Student: The binder covers a helical face of the target and the edge of the neighboring sheet. The target, from an actinomycete sensor histidine kinase, is: MPRVNLGYETALYFCVTEALANAAKHASATRVDVRVHVDGPWVVAEVEDDGVGGAHLGKGTGLAGLDRRLAGLGGHLTVTSPQGGPTVIRAEVPCVS

The starting 73-residue minibinder is: PPPPADPLEEMTIDIELLLQAAAAKTPEERARILEELASRFRVSRRGGPLAARRRRRFAGILEQTVRDLAARQ

The predicted pose of the binder on its target:
């Protein structure tokens, strides 16, 4: 793992955990793929499920609260979830030395 | 091979197994299912000791997810 502030890293993995939980409960998915990689100044986690899509960062999801906290740390959380799937939840935090 | 980037860490999670772990009645059963889920974790083997640390991190993510799912049931 490249250099990331400890609090940012914790927030990133909480987002992954919550995204997995949501996929298991709401996506009609059979499997989920998690990938972690570096994209320029970012450490990125992507959580992709093979469900039916239609997911969002609406109220009542744990991801909405984490999105706000992630943004406060300079990170970003996005959801790409077209009808019919797949759903990809992408969390990114800055690398720091 | 869908993503063009080389991931540092990758895991494929079977949702039925994940839900079975959350519903497990004993700690031994839950641990067995978590080990099976973790066996599908892939990380660059060039890392040596780093690979073992990455596997432990993803095992922790699985355990936390299962705990969260069990608490919601």
């Amino acid at each position: 793992m490249p250099r990331v502030n400890l609090g940012y890293e914790t927030a990133l993995y909480f987002c992954v955990t919550e995204a997995l939980a949501n996929a298991a409960k709401h996506a009609s998915a059979t499997r989920v793929d998690v990938r972690v990689h570096v994209d320029g100044p970012w450490v990125v986690a992507e959580v992709e499920d093979d469900g039916v899509g239609g997911a969002h960062l609406g109220k009542g999801t744990g991801l909405a609260g984490l999105d706000r906290r992630l943004a406060g740390l300079g990170g970003h959380l996005t959801v790409t979830s077209p009808q019919g799937g797949p759903t990809v939840i992408r969390a990114e935090v800055p690398c720091v030395s | 091979p869908p993503p063009p980037a080389d991931p540092l860490e990758e895991m494929t999670i079977d949702i039925e197994l994940l839900l079975q772990a959350a519903a497990a009645k004993t700690p031994e059963e839950r641990a067995r299912i978590l080990e099976e889920l973790a066996s599908r974790f892939r990380v660059s083997r060039r890392g040596g000791p780093l690979a073992a640390r990455r596997r432990r991190r993803f095992a922790g993510i699985l355990e936390q997810t299962v705990r969260d799912l069990a608490a919601r049931q």

How do they meet?

Tutor: The binder's strand pairs with target Val32 through Val36, while its third helix lies along target Tyr13, Leu20 and Lys25. All structures and effects on binding here are computed, not measured. Mutations are always in the binder, and the baseline is the best design so far.

Student: Take isoleucine 13 to serine, arginine 54 to tyrosine and leucine 69 to methionine. Ile13 packs against target Leu20, Arg54 grazes Met1, and Leu69 meets Ala24 and Lys25.

Tutor: Predicted affinity falls sharply, and no reliable pose emerges. Serine may leave a hydrophobic patch uncovered, though any of the mutations could be responsible.

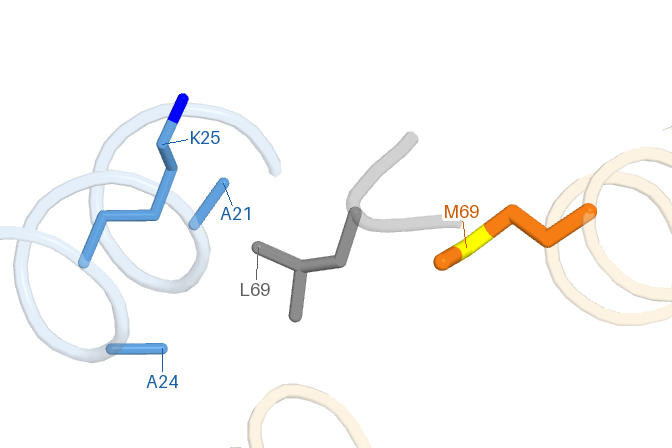
Leucine 69 to methionine, overlaid on the baseline pose near target Ala24 and Lys25, with old side chain gray, new orange and target blue. Here and below, any dashes link polar atoms that lie close in one sampled model; the text counts only contacts that most of the models share.

Student: What about glutamate 9 to phenylalanine with leucine 50 to methionine? Glu9 touches target Val36 and hydrogen-bonds to Tyr13; Leu50 has no stable partner.

Tutor: This variant ranks higher and becomes the baseline. Phe9 keeps the backbone bond and packing with Val36, while Met50 reaches target Leu6. Both plausibly add hydrophobic cover.

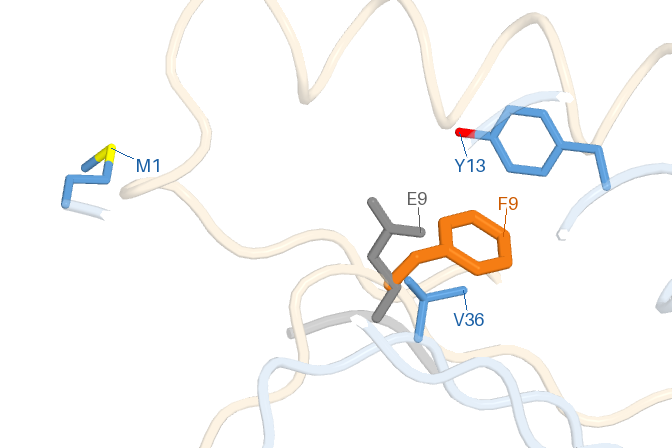
Glutamate 9 to phenylalanine, beside target Tyr13 and Val36.

Student: And methionine 50 to proline with isoleucine 61 to leucine? They currently contact target Leu6 and Thr17, respectively.

Tutor: The pair is predicted to be very harmful. Pro50 loses Leu6, and Leu61 moves to target Tyr13. Proline may also distort the binder's helix.

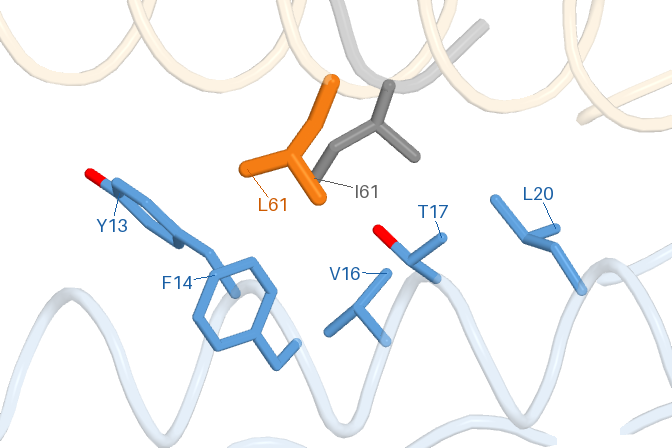
Isoleucine 61 to leucine, near target Tyr13 and Thr17.

Student: Suppose we change threonine 12 to alanine and glutamine 64 to arginine. Thr12 touches target Arg31 and hydrogen-bonds to Asp33; Gln64 lacks steady contacts.

Tutor: That is predicted to be harmless but no better, so the baseline stays. Ala12 only skims its neighbors, and Arg64 brushes target Thr17. The lost hydrogen bond appears dispensable.

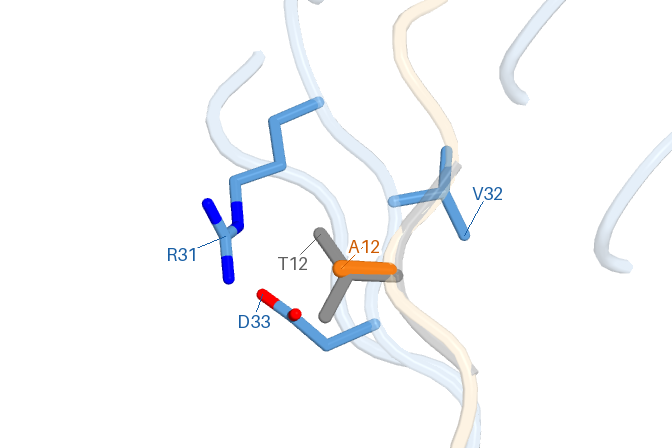
Threonine 12 to alanine, beside target Arg31 and Asp33.

Student: Consider proline 7 to alanine, methionine 11 to isoleucine and isoleucine 61 to valine. Pro7 grazes target Val36 and His37, Met11 pairs with Val34, and Ile61 meets Thr17.

Tutor: Predicted affinity rises, and all three carry forward. Ile11 holds Val34, Val61 spans target Tyr13 and Thr17, and binder Phe9 gains Tyr13. Binder Asp6 adds a backbone bond to target Val38. Isoleucine's strand preference may contribute, but credit cannot be assigned.

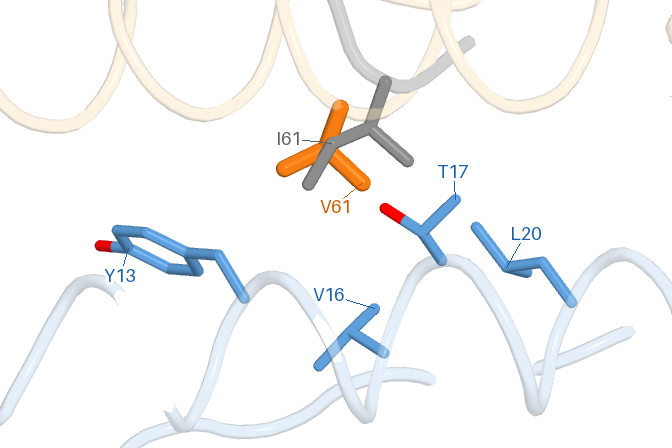
Isoleucine 61 to valine, near target Tyr13 and Thr17.

Student: How about isoleucine 15 to phenylalanine, phenylalanine 58 to glutamine and leucine 69 to histidine? Ile15 nestles among target Ala24 and Ala29 through Val32. Phe58 covers Val16 and Val34; Leu69 covers Ala21, Ala24 and Lys25.

Tutor: The variant ranks far lower, with no dependable pose. A ring may crowd Ile15's niche, while the other replacements put polar groups against hydrophobic surface.

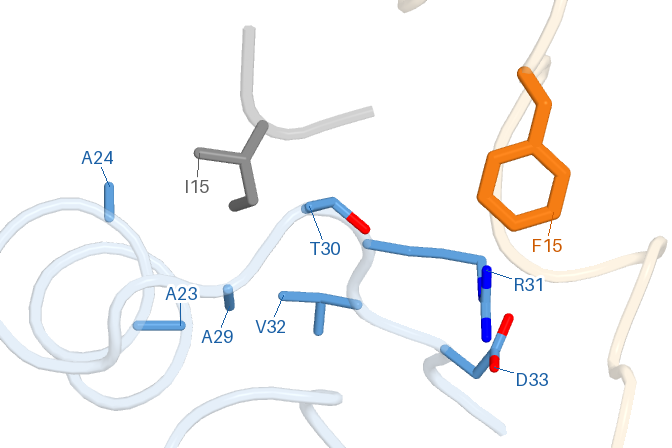
Isoleucine 15 to phenylalanine, overlaid on the baseline pose near target Ala24 and Val32.

Student: Now alanine 7 to serine, arginine 40 to glycine and arginine 54 to tyrosine. Ala7 skims the target strand, Arg40 has no steady partner, and Arg54 forms a salt bridge with target Glu9.

Tutor: Together they are predicted to weaken binding greatly. Tyr54 gives up the bridge and merely brushes target Tyr13. That loss could matter, as could glycine loosening the binder's second helix.

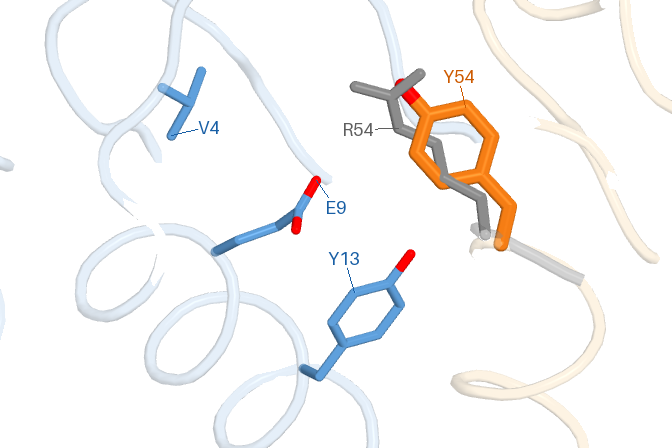
Arginine 54 to tyrosine, near target Glu9 and Tyr13.

Student: What of proline 4 to aspartate with phenylalanine 9 to leucine? Pro4 grazes target Arg35; Phe9 packs against Tyr13 and Val36.

Tutor: Predicted affinity falls steeply, although Asp4 gains a salt bridge to Arg35. Leu9 loses Tyr13, and the backbone bond to target Val38 disappears, perhaps outweighing the new charge pair.

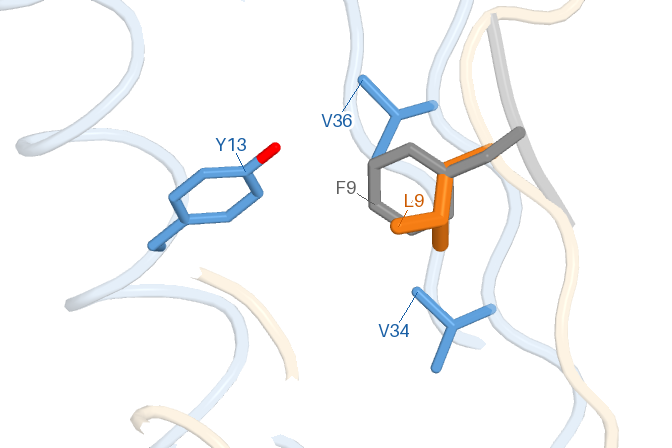
Phenylalanine 9 to leucine, beside target Tyr13 and Val36.

Student: Take aspartate 14 to histidine and valine 61 to histidine. Asp14 lightly touches target Thr30; Val61 sits on Tyr13 and Thr17.

Tutor: It ranks lower. His14 still just grazes Thr30, but His61 trades Thr17 for target Phe14, and binder Phe58 leaves target Val34. The bulkier ring at 61 may disturb the helix's seating.

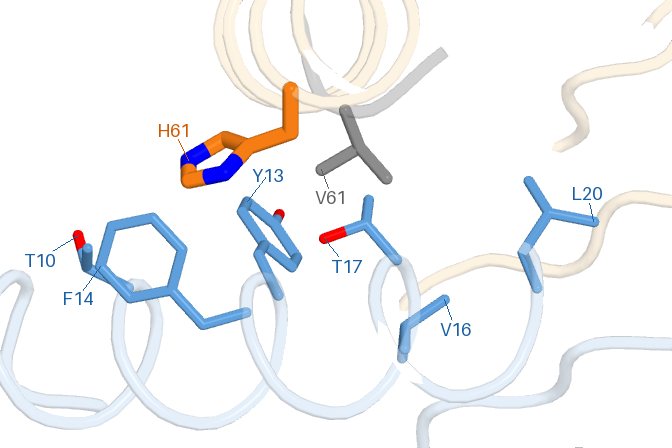
Valine 61 to histidine, near target Tyr13, Phe14 and Thr17.

Student: And isoleucine 13 to phenylalanine, arginine 57 to glycine and arginine 72 to tyrosine? Ile13 meets target Leu20, Arg57 hydrogen-bonds to Thr10 and lies on Tyr13, and Arg72 sits beside the like-charged Lys25.

Tutor: A large drop in affinity is predicted. Phe13 adds packing with target Val16, Val32 and Val34, and Tyr72 stays on Lys25. However, Gly57 loses the Thr10 bond and strand contacts slip elsewhere, which may cancel any gains.

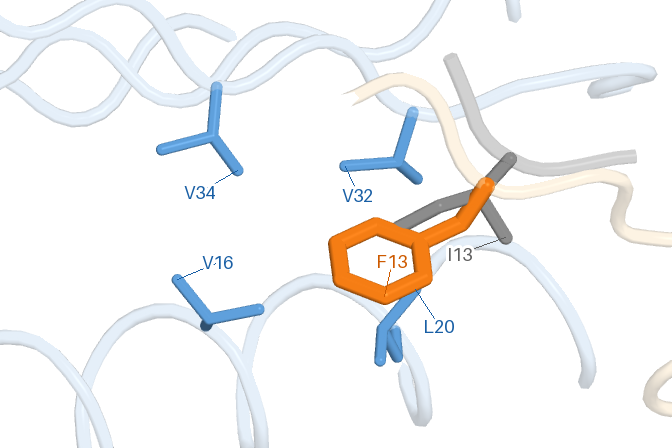
Isoleucine 13 to phenylalanine, among target Val16, Leu20, Val32 and Val34.

Student: What about aspartate 14 to alanine with arginine 53 to tyrosine? Asp14 brushes target Thr30, and Arg53 rests on Leu6.

Tutor: This is predicted to be very harmful, leaving no trustworthy pose. The modest original contacts do not explain so large an effect.

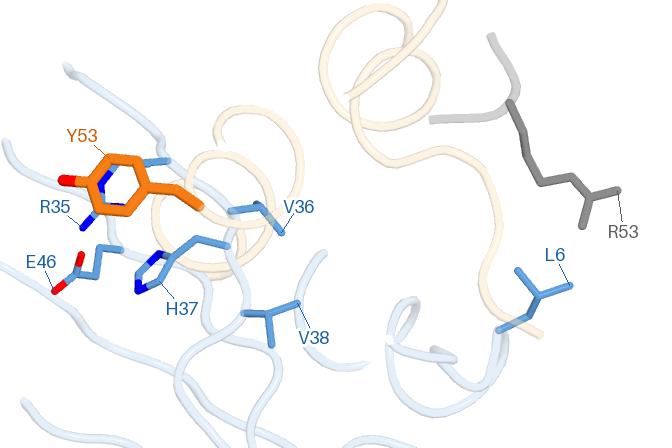
Arginine 53 to tyrosine, overlaid on the baseline pose near target Leu6.

Student: Consider aspartate 6 to serine, arginine 53 to lysine and arginine 57 to tyrosine. Asp6 pairs with target Val38, Arg53 meets Leu6, and Arg57 engages Thr10 and Tyr13.

Tutor: The variant ranks much lower. Ser6 keeps the backbone bond, but Lys53 leaves Leu6 and Tyr57 retains only Tyr13. The arginines' reach and hydrogen bonding may be hard to replace.

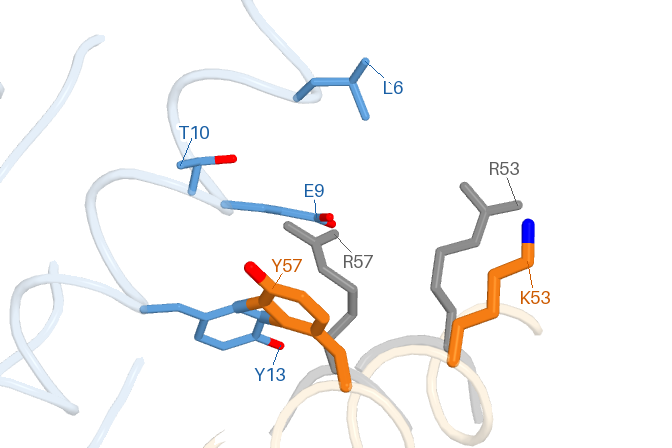
Arginine 57 to tyrosine and arginine 53 to lysine, near target Leu6, Thr10 and Tyr13.

Student: Suppose we combine phenylalanine 9 to leucine, phenylalanine 58 to aspartate and valine 61 to phenylalanine. Phe9 covers target Tyr13 and Val36, Phe58 covers Val16 and Val34, and Val61 covers Tyr13 and Thr17.

Tutor: Predicted affinity falls a long way, and the pose shifts. Leu9 loses Tyr13, Phe61 loses Thr17, and Asp58 holds no steady contact. A charge probably suits those target valines poorly.

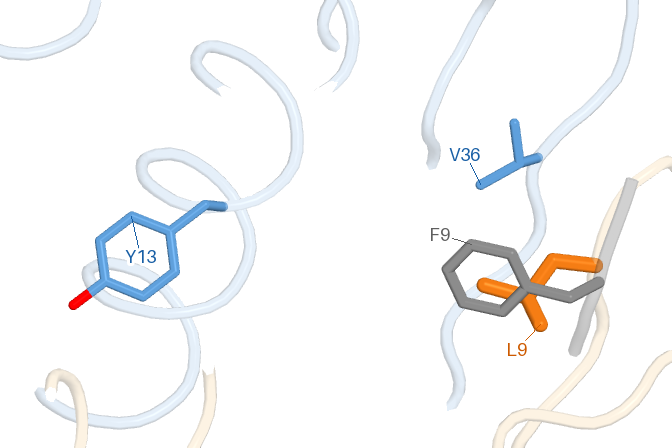
Phenylalanine 9 to leucine, near target Tyr13 and Val36.

Student: How about phenylalanine 9 to isoleucine with arginine 53 to asparagine? Phe9 spans target Tyr13 and Val36; Arg53 contacts Leu6.

Tutor: They are predicted to weaken binding substantially. Ile9 keeps both partners, but Asn53 hardly reaches Leu6, and the bond to target Val38 goes. Simply touching Tyr13 from position 9 seems insufficient.

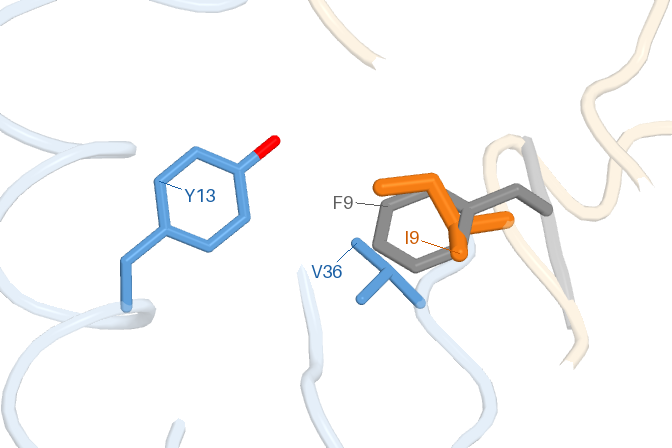
Phenylalanine 9 to isoleucine, beside target Tyr13 and Val36.

Student: Now isoleucine 13 to methionine, leucine 62 to glutamine and leucine 69 to methionine. Ile13 packs against target Leu20, which Leu62 grazes; Leu69 meets Ala21, Ala24 and Lys25.

Tutor: It ranks far lower, without a convincing pose. Flexible methionines may fit less snugly, or glutamine may unsettle the binder's own packing.

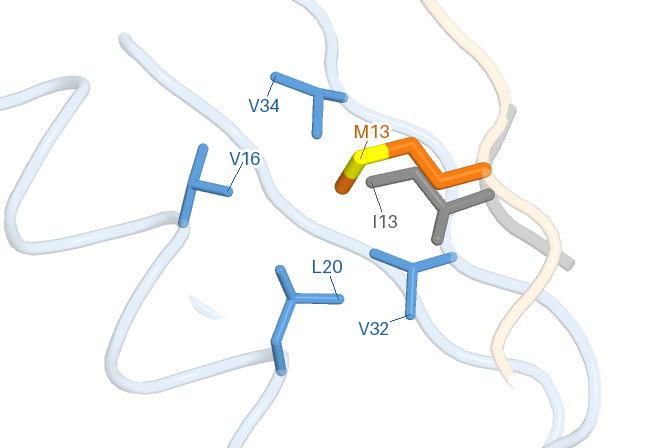
Isoleucine 13 to methionine, near target Leu20 and Val32.

Student: And threonine 12 to valine with arginine 57 to tyrosine? Thr12 contacts target Arg31 and Asp33; Arg57 contacts Thr10 and Tyr13.

Tutor: Predicted affinity drops markedly. Both side-chain hydrogen bonds vanish, while the packing remains. Since alanine at 12 seemed tolerable, suspicion falls more on losing Arg57.

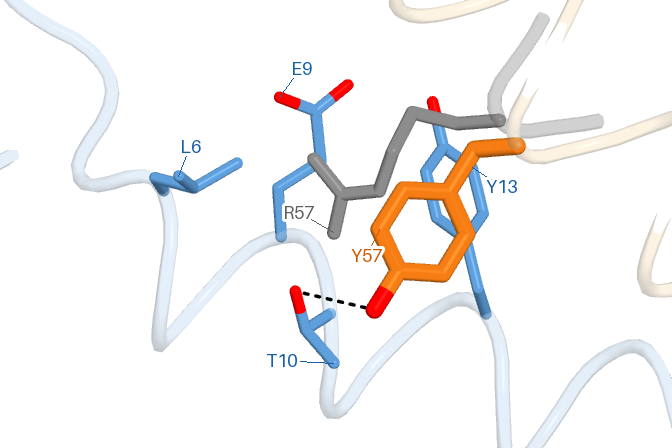
Arginine 57 to tyrosine, near target Thr10 and Tyr13.

Student: Take phenylalanine 9 to tyrosine, leucine 18 to valine and arginine 57 to glutamine. Phe9 meets target Tyr13 and Val36, Leu18 brushes Ala24, and Arg57 engages Thr10 and Tyr13.

Tutor: The combination is predicted to be strongly harmful. Val18 loses its light contact, Gln57 only skims target Glu9, and Tyr9 comes off Tyr13. Uncovering that target ring from both positions may be costly.

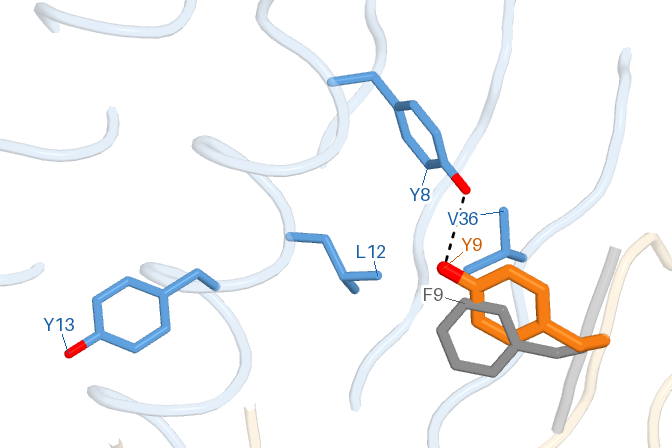
Phenylalanine 9 to tyrosine, beside target Tyr13 and Val36.

Student: What about aspartate 6 to asparagine, glycine 47 to alanine and arginine 72 to glutamate? Asp6 pairs with target Val38, Gly47 has no steady contact, and Arg72 lies against Lys25.

Tutor: These are predicted to strengthen binding and enter the baseline. Asn6 adds a hydrogen bond to Val38's backbone, Ala47 still has no partner, and Glu72 forms a salt bridge with Lys25. Replacing repulsion with attraction probably helps, though no mutation is isolated.

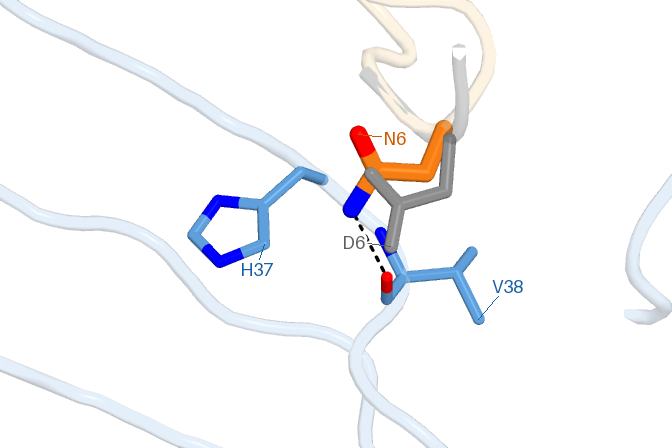
Aspartate 6 to asparagine, beside target His37 and Val38.

Student: Which design is best overall, and what does this target want?

Tutor: That last variant, which ranks far above the start: PPPPANALFEITIDIELLLQAAAAKTPEERARILEELASRFRVSRRAGPMAARRRRRFAGVLEQTVRDLAAEQ

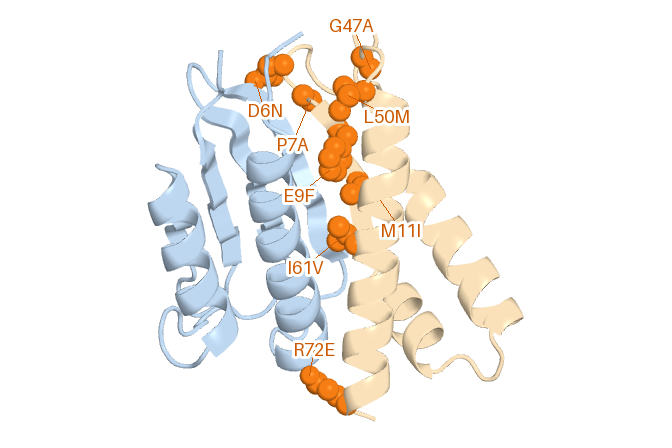
The final complex, with target pale blue, binder pale orange and side chains that differ from the start as orange spheres.

Tutor: The predictions favor a binder whose backbone pairs along the target's sheet edge from Thr30 to Val38, with Asn6 at one end. They favor hydrophobic cover: binder Phe9 on target Tyr13 and Val36, Ile11 and Phe58 on Val34, Ile13 on Leu20, and Ile15 and Leu69 around Ala24. A compact valine at binder position 61 suits target Tyr13 and Thr17.

Around that core, they favor binder Arg54 facing target Glu9, Arg57 on Thr10 and Tyr13, and Glu72 opposite Lys25. They argue against polar replacements in the hydrophobic core, rings at 13, 15 or 61, proline or glycine in the helices, and replacing Phe9, Arg53 or Arg57. Because the mutations come in groups, each single-position preference remains an inference.